Client: This site mixes oily and aromatic side chains on a set of strands with acids, bases and amides in and around them. How does a nanobody cover the oily parts without burying polar groups that have no partner?

Consultant: It has to match shape and charge together. Everything I describe, structures and outcomes alike, is computed rather than measured. What are the sequences?

Client: The target is a surface-adhesin protein E-like domain-containing protein from Pseudomonadota: MNKLITVILGLLLSSACYASGNWVKIMENEDAVLFLDKDSITQTQVEHVKRAELIFNNKKNAYSTVTVYEINCKSKQDHRVKISDYEKADAQGKLLGSQVINEPLEPADQRAVDLICH

The starting nanobody is: QVQLVESGGGSVQAGGSLRLSCVASGDTSSIRTMGWFRQAPGKEREGVAALPIIFGSTYYADSVKGRFTVSLDNAKNTVYLQMNSLKPEDTALYYCAAPLSMNMFDIFLGRPNYWGQGTQVTVSA

Numbering runs sequentially along each chain, not by an antibody scheme. Where does the binder sit?

Consultant: Its CDR3 lies across the strands, from the target's Met27 and Phe56 to Arg80 and Asp85, while CDR2 meets the region around the target's Asn61 and Tyr63. This design is our first baseline.

Client: What happens with Phe55 to Leu, in CDR2?

Consultant: It is predicted to impair binding. Leucine still touches the target's Asn61 and Tyr63, but the binder's Pro52 loses Tyr63, and its Asn103 loses a backbone hydrogen bond to Thr65. A flat ring may seat this region better.

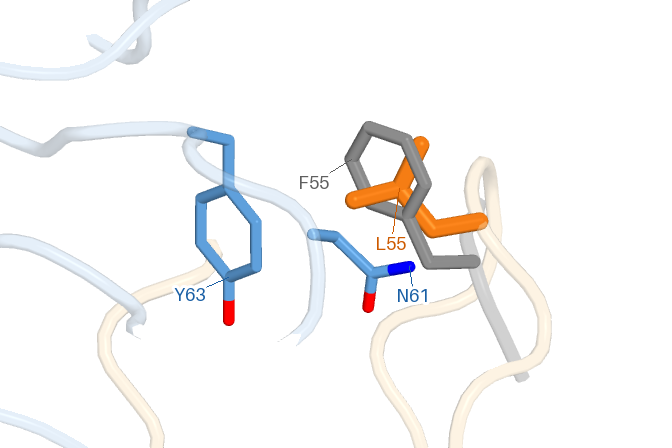
Phe55 to Leu beside the target's Asn61 and Tyr63, with the old side chain gray, the new one orange and target residues blue. Dashes in these pictures mark polar contacts in a single prediction; a bond that most other predictions lack is treated as absent in the text.

Client: And Phe55 to Tyr?

Consultant: That comes out ahead in the prediction and becomes the baseline. Tyrosine keeps the ring against the target's Asn61 and Tyr63. Its hydroxyl may suit these partly polar surroundings, but no new contact explains the gain.

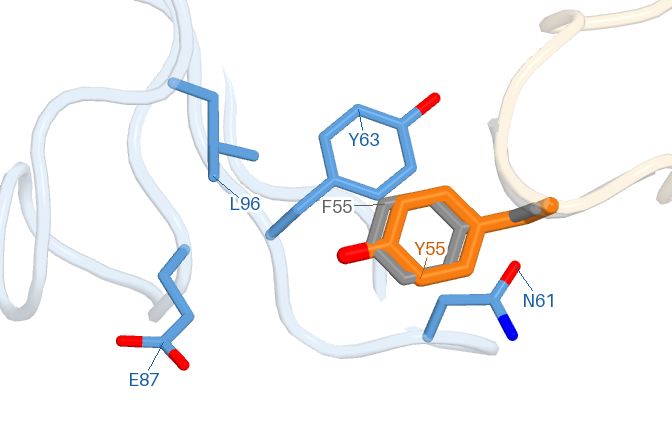
Phe55 to Tyr, with the target's Asn61, Tyr63, Glu87 and Leu96.

Client: What about Met104 to Tyr, in CDR3?

Consultant: Predicted affinity rises sharply, so this is carried forward. Methionine touches the target's Asp31 and Phe56, whereas tyrosine lies against Ala32 and Phe56. A rigid ring probably fits that nonpolar surface better than a flexible chain. The binder's Arg32 also gains a salt bridge to Asp85.

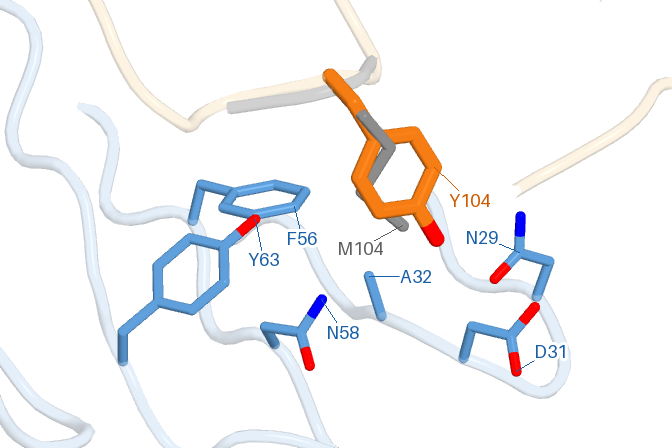
Met104 to Tyr, with the target's Asp31, Ala32 and Phe56.

Client: Suppose we combine Tyr55 to Leu, Tyr59 to Arg and Ser101 to Lys.

Consultant: The variant is far less likely to bind, by the model, which finds no reliable placement for it. In the baseline, Tyr55 meets the target's Asn61 and Tyr63, Tyr59 hydrogen-bonds to Asn58 and Asn61 beside Lys60, and Ser101 touches Ile83. Losing rings or adding positive charge could hurt, but the effects cannot be separated.

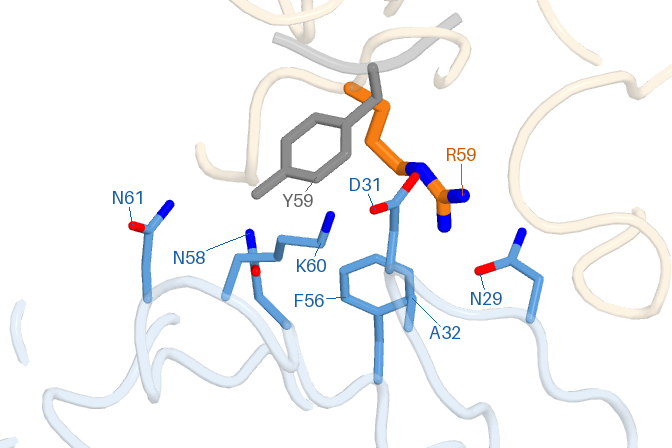
Tyr59 to Arg, with the target's Asp31, Asn58, Lys60 and Asn61.

Client: How does Asn113 to Asp, in CDR3, fare?

Consultant: It underperforms badly in silico. Asparagine only grazes the target's Arg80, Ile101 and Glu103. Aspartate forms a salt bridge with Arg80 but also sits near the negative Glu103, and the binder's Leu100 and Arg111 lose backbone hydrogen bonds to Gln99 and Arg80. The new ion pair seems to cost more than it returns.

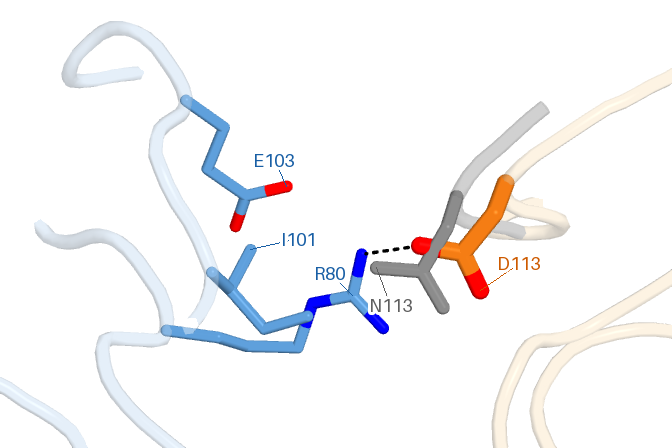
Asn113 to Asp, with the target's Arg80, Ile101 and Glu103.

Client: What of Tyr55 to Trp, Tyr104 to Arg and Phe105 to His together?

Consultant: Predicted affinity falls steeply, and no trustworthy complex emerges. The baseline's Phe105 nestles among the target's Met27, Ala32, Val33, Leu34 and Phe56, with Tyr104 alongside. Polar replacements plausibly suit that oily patch poorly, though the bulkier tryptophan at 55 may contribute.

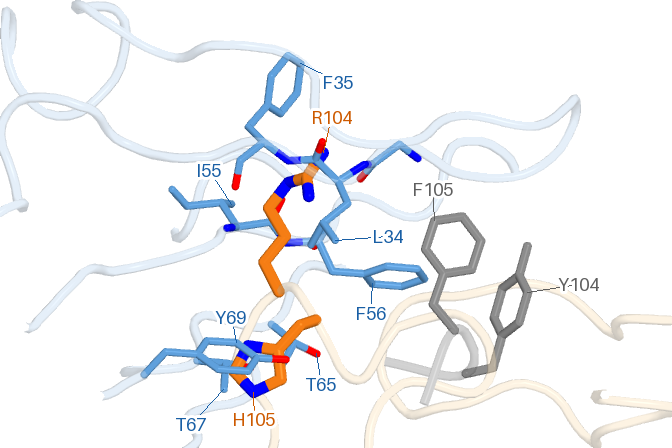
Phe105 to His and Tyr104 to Arg, laid onto the baseline's pose, with the target's Val33, Leu34 and Phe56.

Client: And Asn103 to Leu alone, in CDR3?

Consultant: It comes out far behind in the prediction, with no dependable binding position. Asparagine rests against the target's Phe56 and Thr65 and makes a backbone hydrogen bond with Thr65. Leucine is similar in size, so the amide's polarity or flat shape may be what counts.

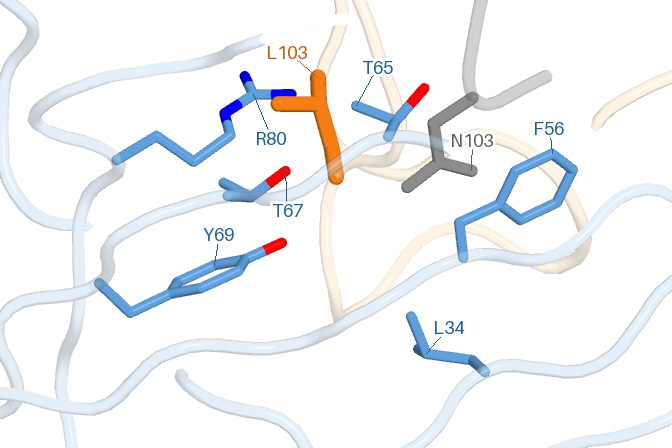
Asn103 to Leu, laid onto the baseline's pose, with the target's Phe56 and Thr65.

Client: What does Met102 to Val do next door?

Consultant: The model makes it less likely to bind. Methionine and valine both touch the target's Tyr63 and Asp85, but valine keeps only the backbone hydrogen bond to Asp85, losing the one to Tyr63. The binder's Ser57 and Tyr59 also let go of Asn61, despite new contacts elsewhere. Branching close to the backbone may shift the loop.

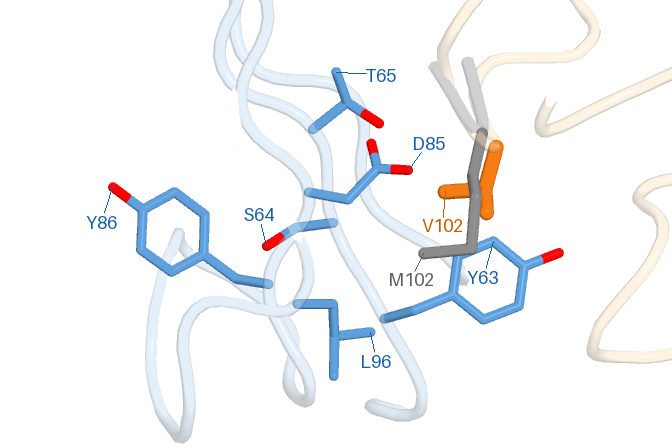
Met102 to Val, with the target's Tyr63, Thr65 and Asp85.

Client: How about Arg111 to Val, in CDR3?

Consultant: That is predicted to impair binding severely, and the model cannot place the binder with confidence. Arginine forms salt bridges with the target's Asp78 and Glu106, plus a backbone hydrogen bond to Arg80. Valine has neither the reach nor the charge to engage those acids.

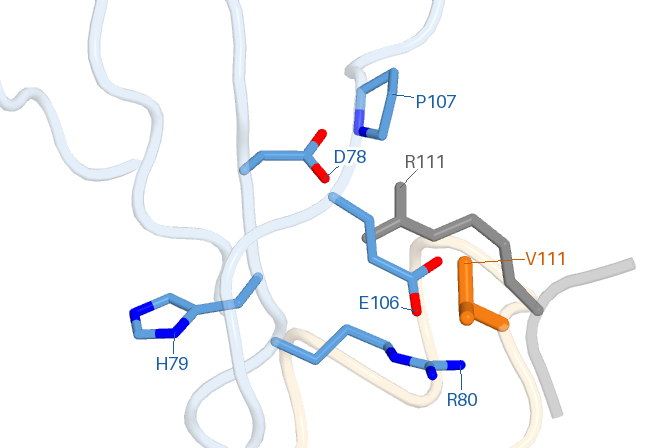
Arg111 to Val, laid onto the baseline's pose, with the target's Asp78, Arg80 and Glu106.

Client: Take Ile54 to Arg in CDR2, with Pro99 to Leu and Asp106 to Glu in CDR3.

Consultant: This variant outperforms in silico, and all three substitutions enter the baseline. Arg54 reaches the target's Leu96, where isoleucine has no steady partner. The binder's longer Glu106 keeps the salt bridge to Arg80 and adds a hydrogen bond to Tyr69. Position 99 makes no lasting contact either way. The binder's Pro112 and Asn113 gain hydrogen bonds to Arg80 and Glu103, while its Arg32 loses Asp85 and its Tyr59 loses Asn61. No single substitution can take the credit.

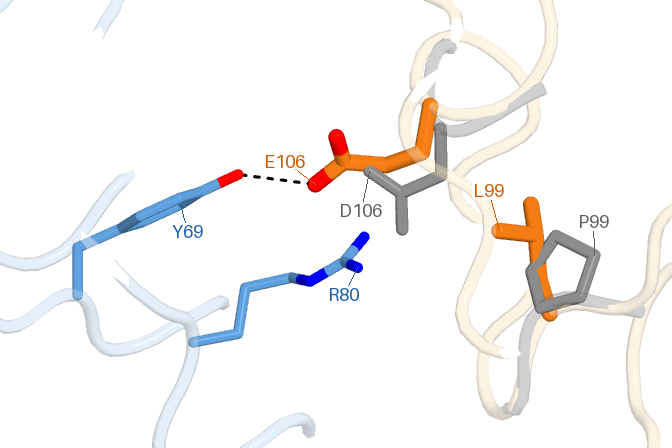
Asp106 to Glu and Pro99 to Leu, with the target's Tyr69 and Arg80.

Client: What follows from Asn103 to Val, Phe105 to Leu and Arg111 to Asp?

Consultant: Predicted affinity drops a long way, and the binder finds no convincing position. The variant removes the amide by the target's Thr65 and the ring by Leu34, and puts an acid where arginine pairs with Asp78 and Glu106. Repulsion is plausible, but any of these could be responsible.

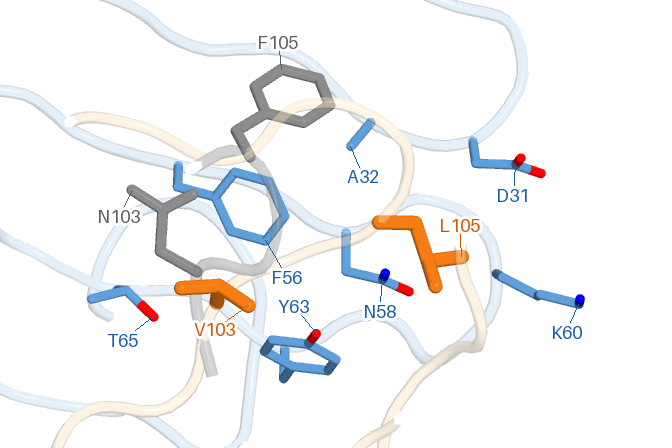
Phe105 to Leu and Asn103 to Val, laid onto the baseline's pose, with the target's Ala32, Phe56 and Thr65.

Client: And Ser30 to Pro in CDR1, with Ser101 to Asn and Leu109 to Phe in CDR3?

Consultant: It finishes well behind in the prediction. Each position keeps its target partner, respectively Gln99, Ile83 and Met27, and Asn101 adds Thr65. However, the binder's Asn103 loses its hydrogen bond to Thr65, Arg54 leaves Leu96, and Leu100 leaves Gln99. Larger or stiffer residues may displace their neighbors, though the culprit is unclear.

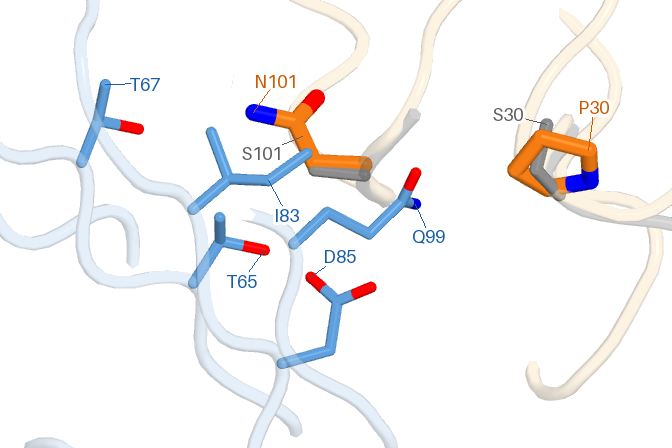
Ser101 to Asn and Ser30 to Pro, with the target's Thr65, Ile83 and Gln99.

Client: What about Tyr59 to Val, in CDR2?

Consultant: By the model, it is much less likely to bind. Tyrosine lies against the target's Asp31 and hydrogen-bonds to Asn58, while valine holds on to nothing. The binder's Ser57 and Asn103 lose hydrogen bonds too, suggesting that the long, polar-tipped ring steadies a wider area.

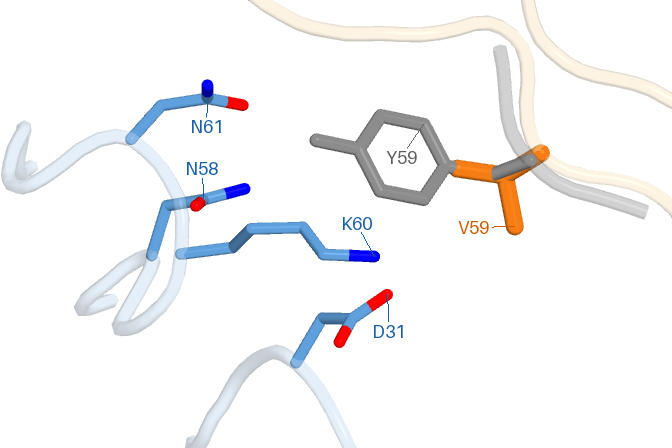
Tyr59 to Val, with the target's Asp31, Asn58, Lys60 and Asn61.

Client: Consider Arg54 to Lys, Leu100 to Phe and Arg111 to Asn.

Consultant: The combination underperforms heavily in silico. Lys54 loses the target's Leu96, and Phe100 trades Ile83 for Ile101 while keeping Gln99. Asn111 retains the backbone hydrogen bond to Arg80 but neither salt bridge, to Asp78 or Glu106. That loss is a likely cause, given the valine result at 111, but it is not isolated here.

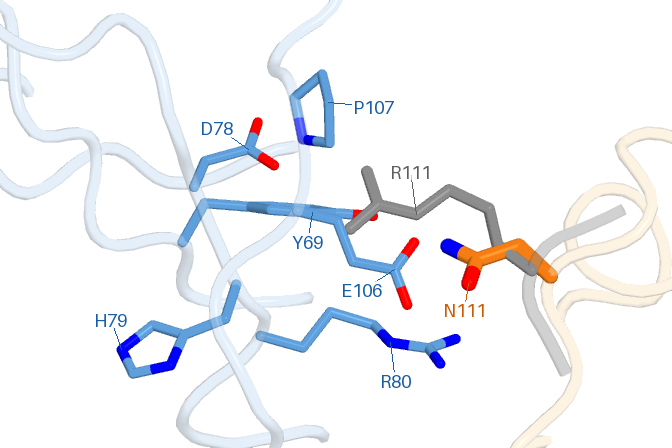
Arg111 to Asn, with the target's Asp78, Arg80 and Glu106.

Client: What does Arg32 to Asn do in CDR1?

Consultant: Predicted affinity is essentially unchanged, and the baseline keeps arginine. Both side chains merely brush the target's Asp85 and Gln99. This baseline already lacks the salt bridge to Asp85, so there seems little to lose.

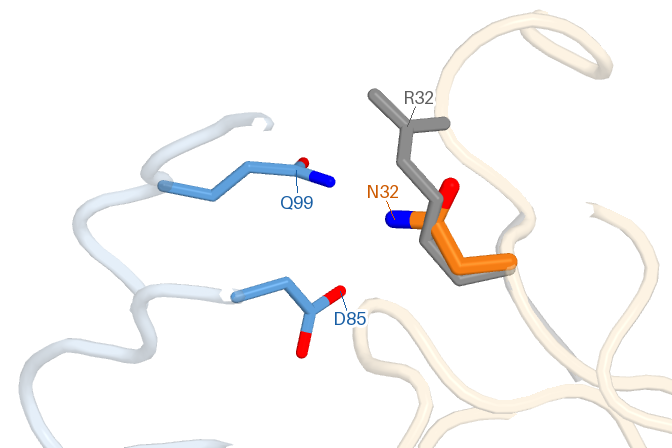
Arg32 to Asn, with the target's Asp85 and Gln99.

Client: And Tyr104 to Gln?

Consultant: It is predicted to impair binding greatly. Glutamine keeps the target's Phe56 but loses Ala32, and the binder's Tyr55 and Arg54 come away from Tyr63 and Leu96. New hydrogen bonds from CDR2 to Asn61 apparently cannot make up for the missing ring.

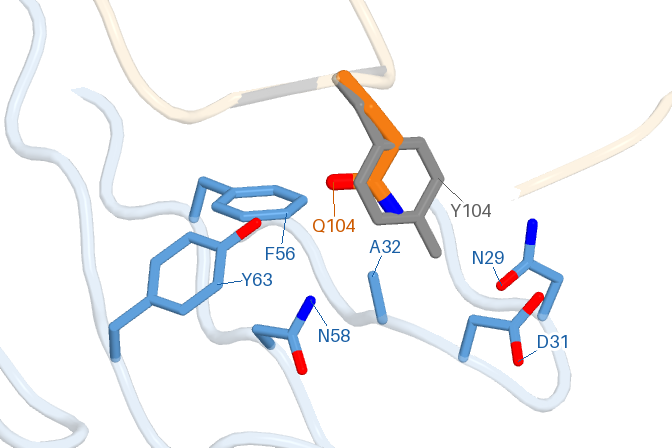
Tyr104 to Gln, with the target's Ala32, Phe56 and Tyr63.

Client: What about Tyr104 to Phe?

Consultant: It comes out about level in the prediction, so tyrosine stays. Phenylalanine covers the same target residues, Ala32 and Phe56. Set beside methionine and glutamine, this suggests that the ring matters and the hydroxyl is dispensable.

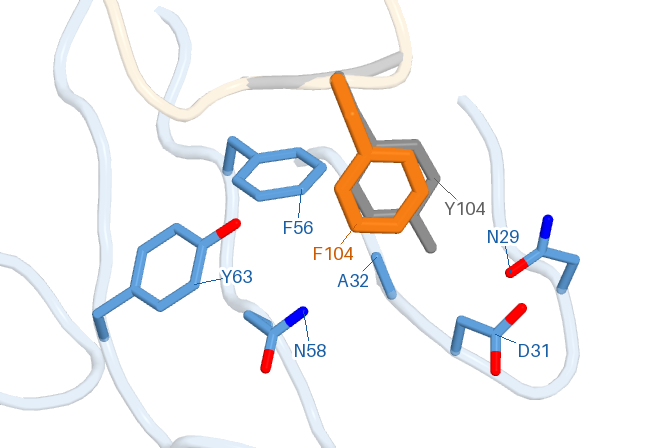
Tyr104 to Phe, with the target's Ala32 and Phe56.

Client: Which design is best overall?

Consultant: The one carrying Ile54 to Arg, Phe55 to Tyr, Pro99 to Leu, Met104 to Tyr and Asp106 to Glu. It comes out far ahead of the start in the prediction, with a confidently modelled interface.

Its sequence is: QVQLVESGGGSVQAGGSLRLSCVASGDTSSIRTMGWFRQAPGKEREGVAALPIRYGSTYYADSVKGRFTVSLDNAKNTVYLQMNSLKPEDTALYYCAALLSMNYFEIFLGRPNYWGQGTQVTVSA

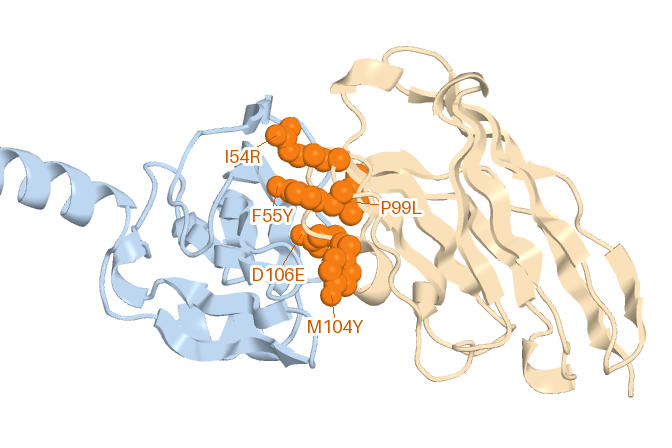
The final complex, with the target pale blue, the binder pale orange and the side chains that differ from the start as orange spheres.

Client: So what does this target want from a binder?

Consultant: The predictions favor a CDR3 with an aromatic ring at 104, against the target's Ala32 and Phe56, and arginine at 111, reaching Asp78 and Glu106. They also favor keeping the binder's Met102 by Tyr63 and Asp85, and its Asn103 by Thr65. The binder's Phe105 fills the oily patch and its Glu106 meets Arg80 and Tyr69, though neither is tested alone. In CDR2, they favor tyrosine at 55, against the target's Tyr63, and at 59, by Asn58.

They disfavor swapping the rings at 55, 59 or 104 for the aliphatic or amide side chains tried, putting valine at 102 or leucine at 103, and removing the positive charge at 111. They also disfavor aspartate at 113, where a salt bridge to the target's Arg80 brings the acid close to Glu103.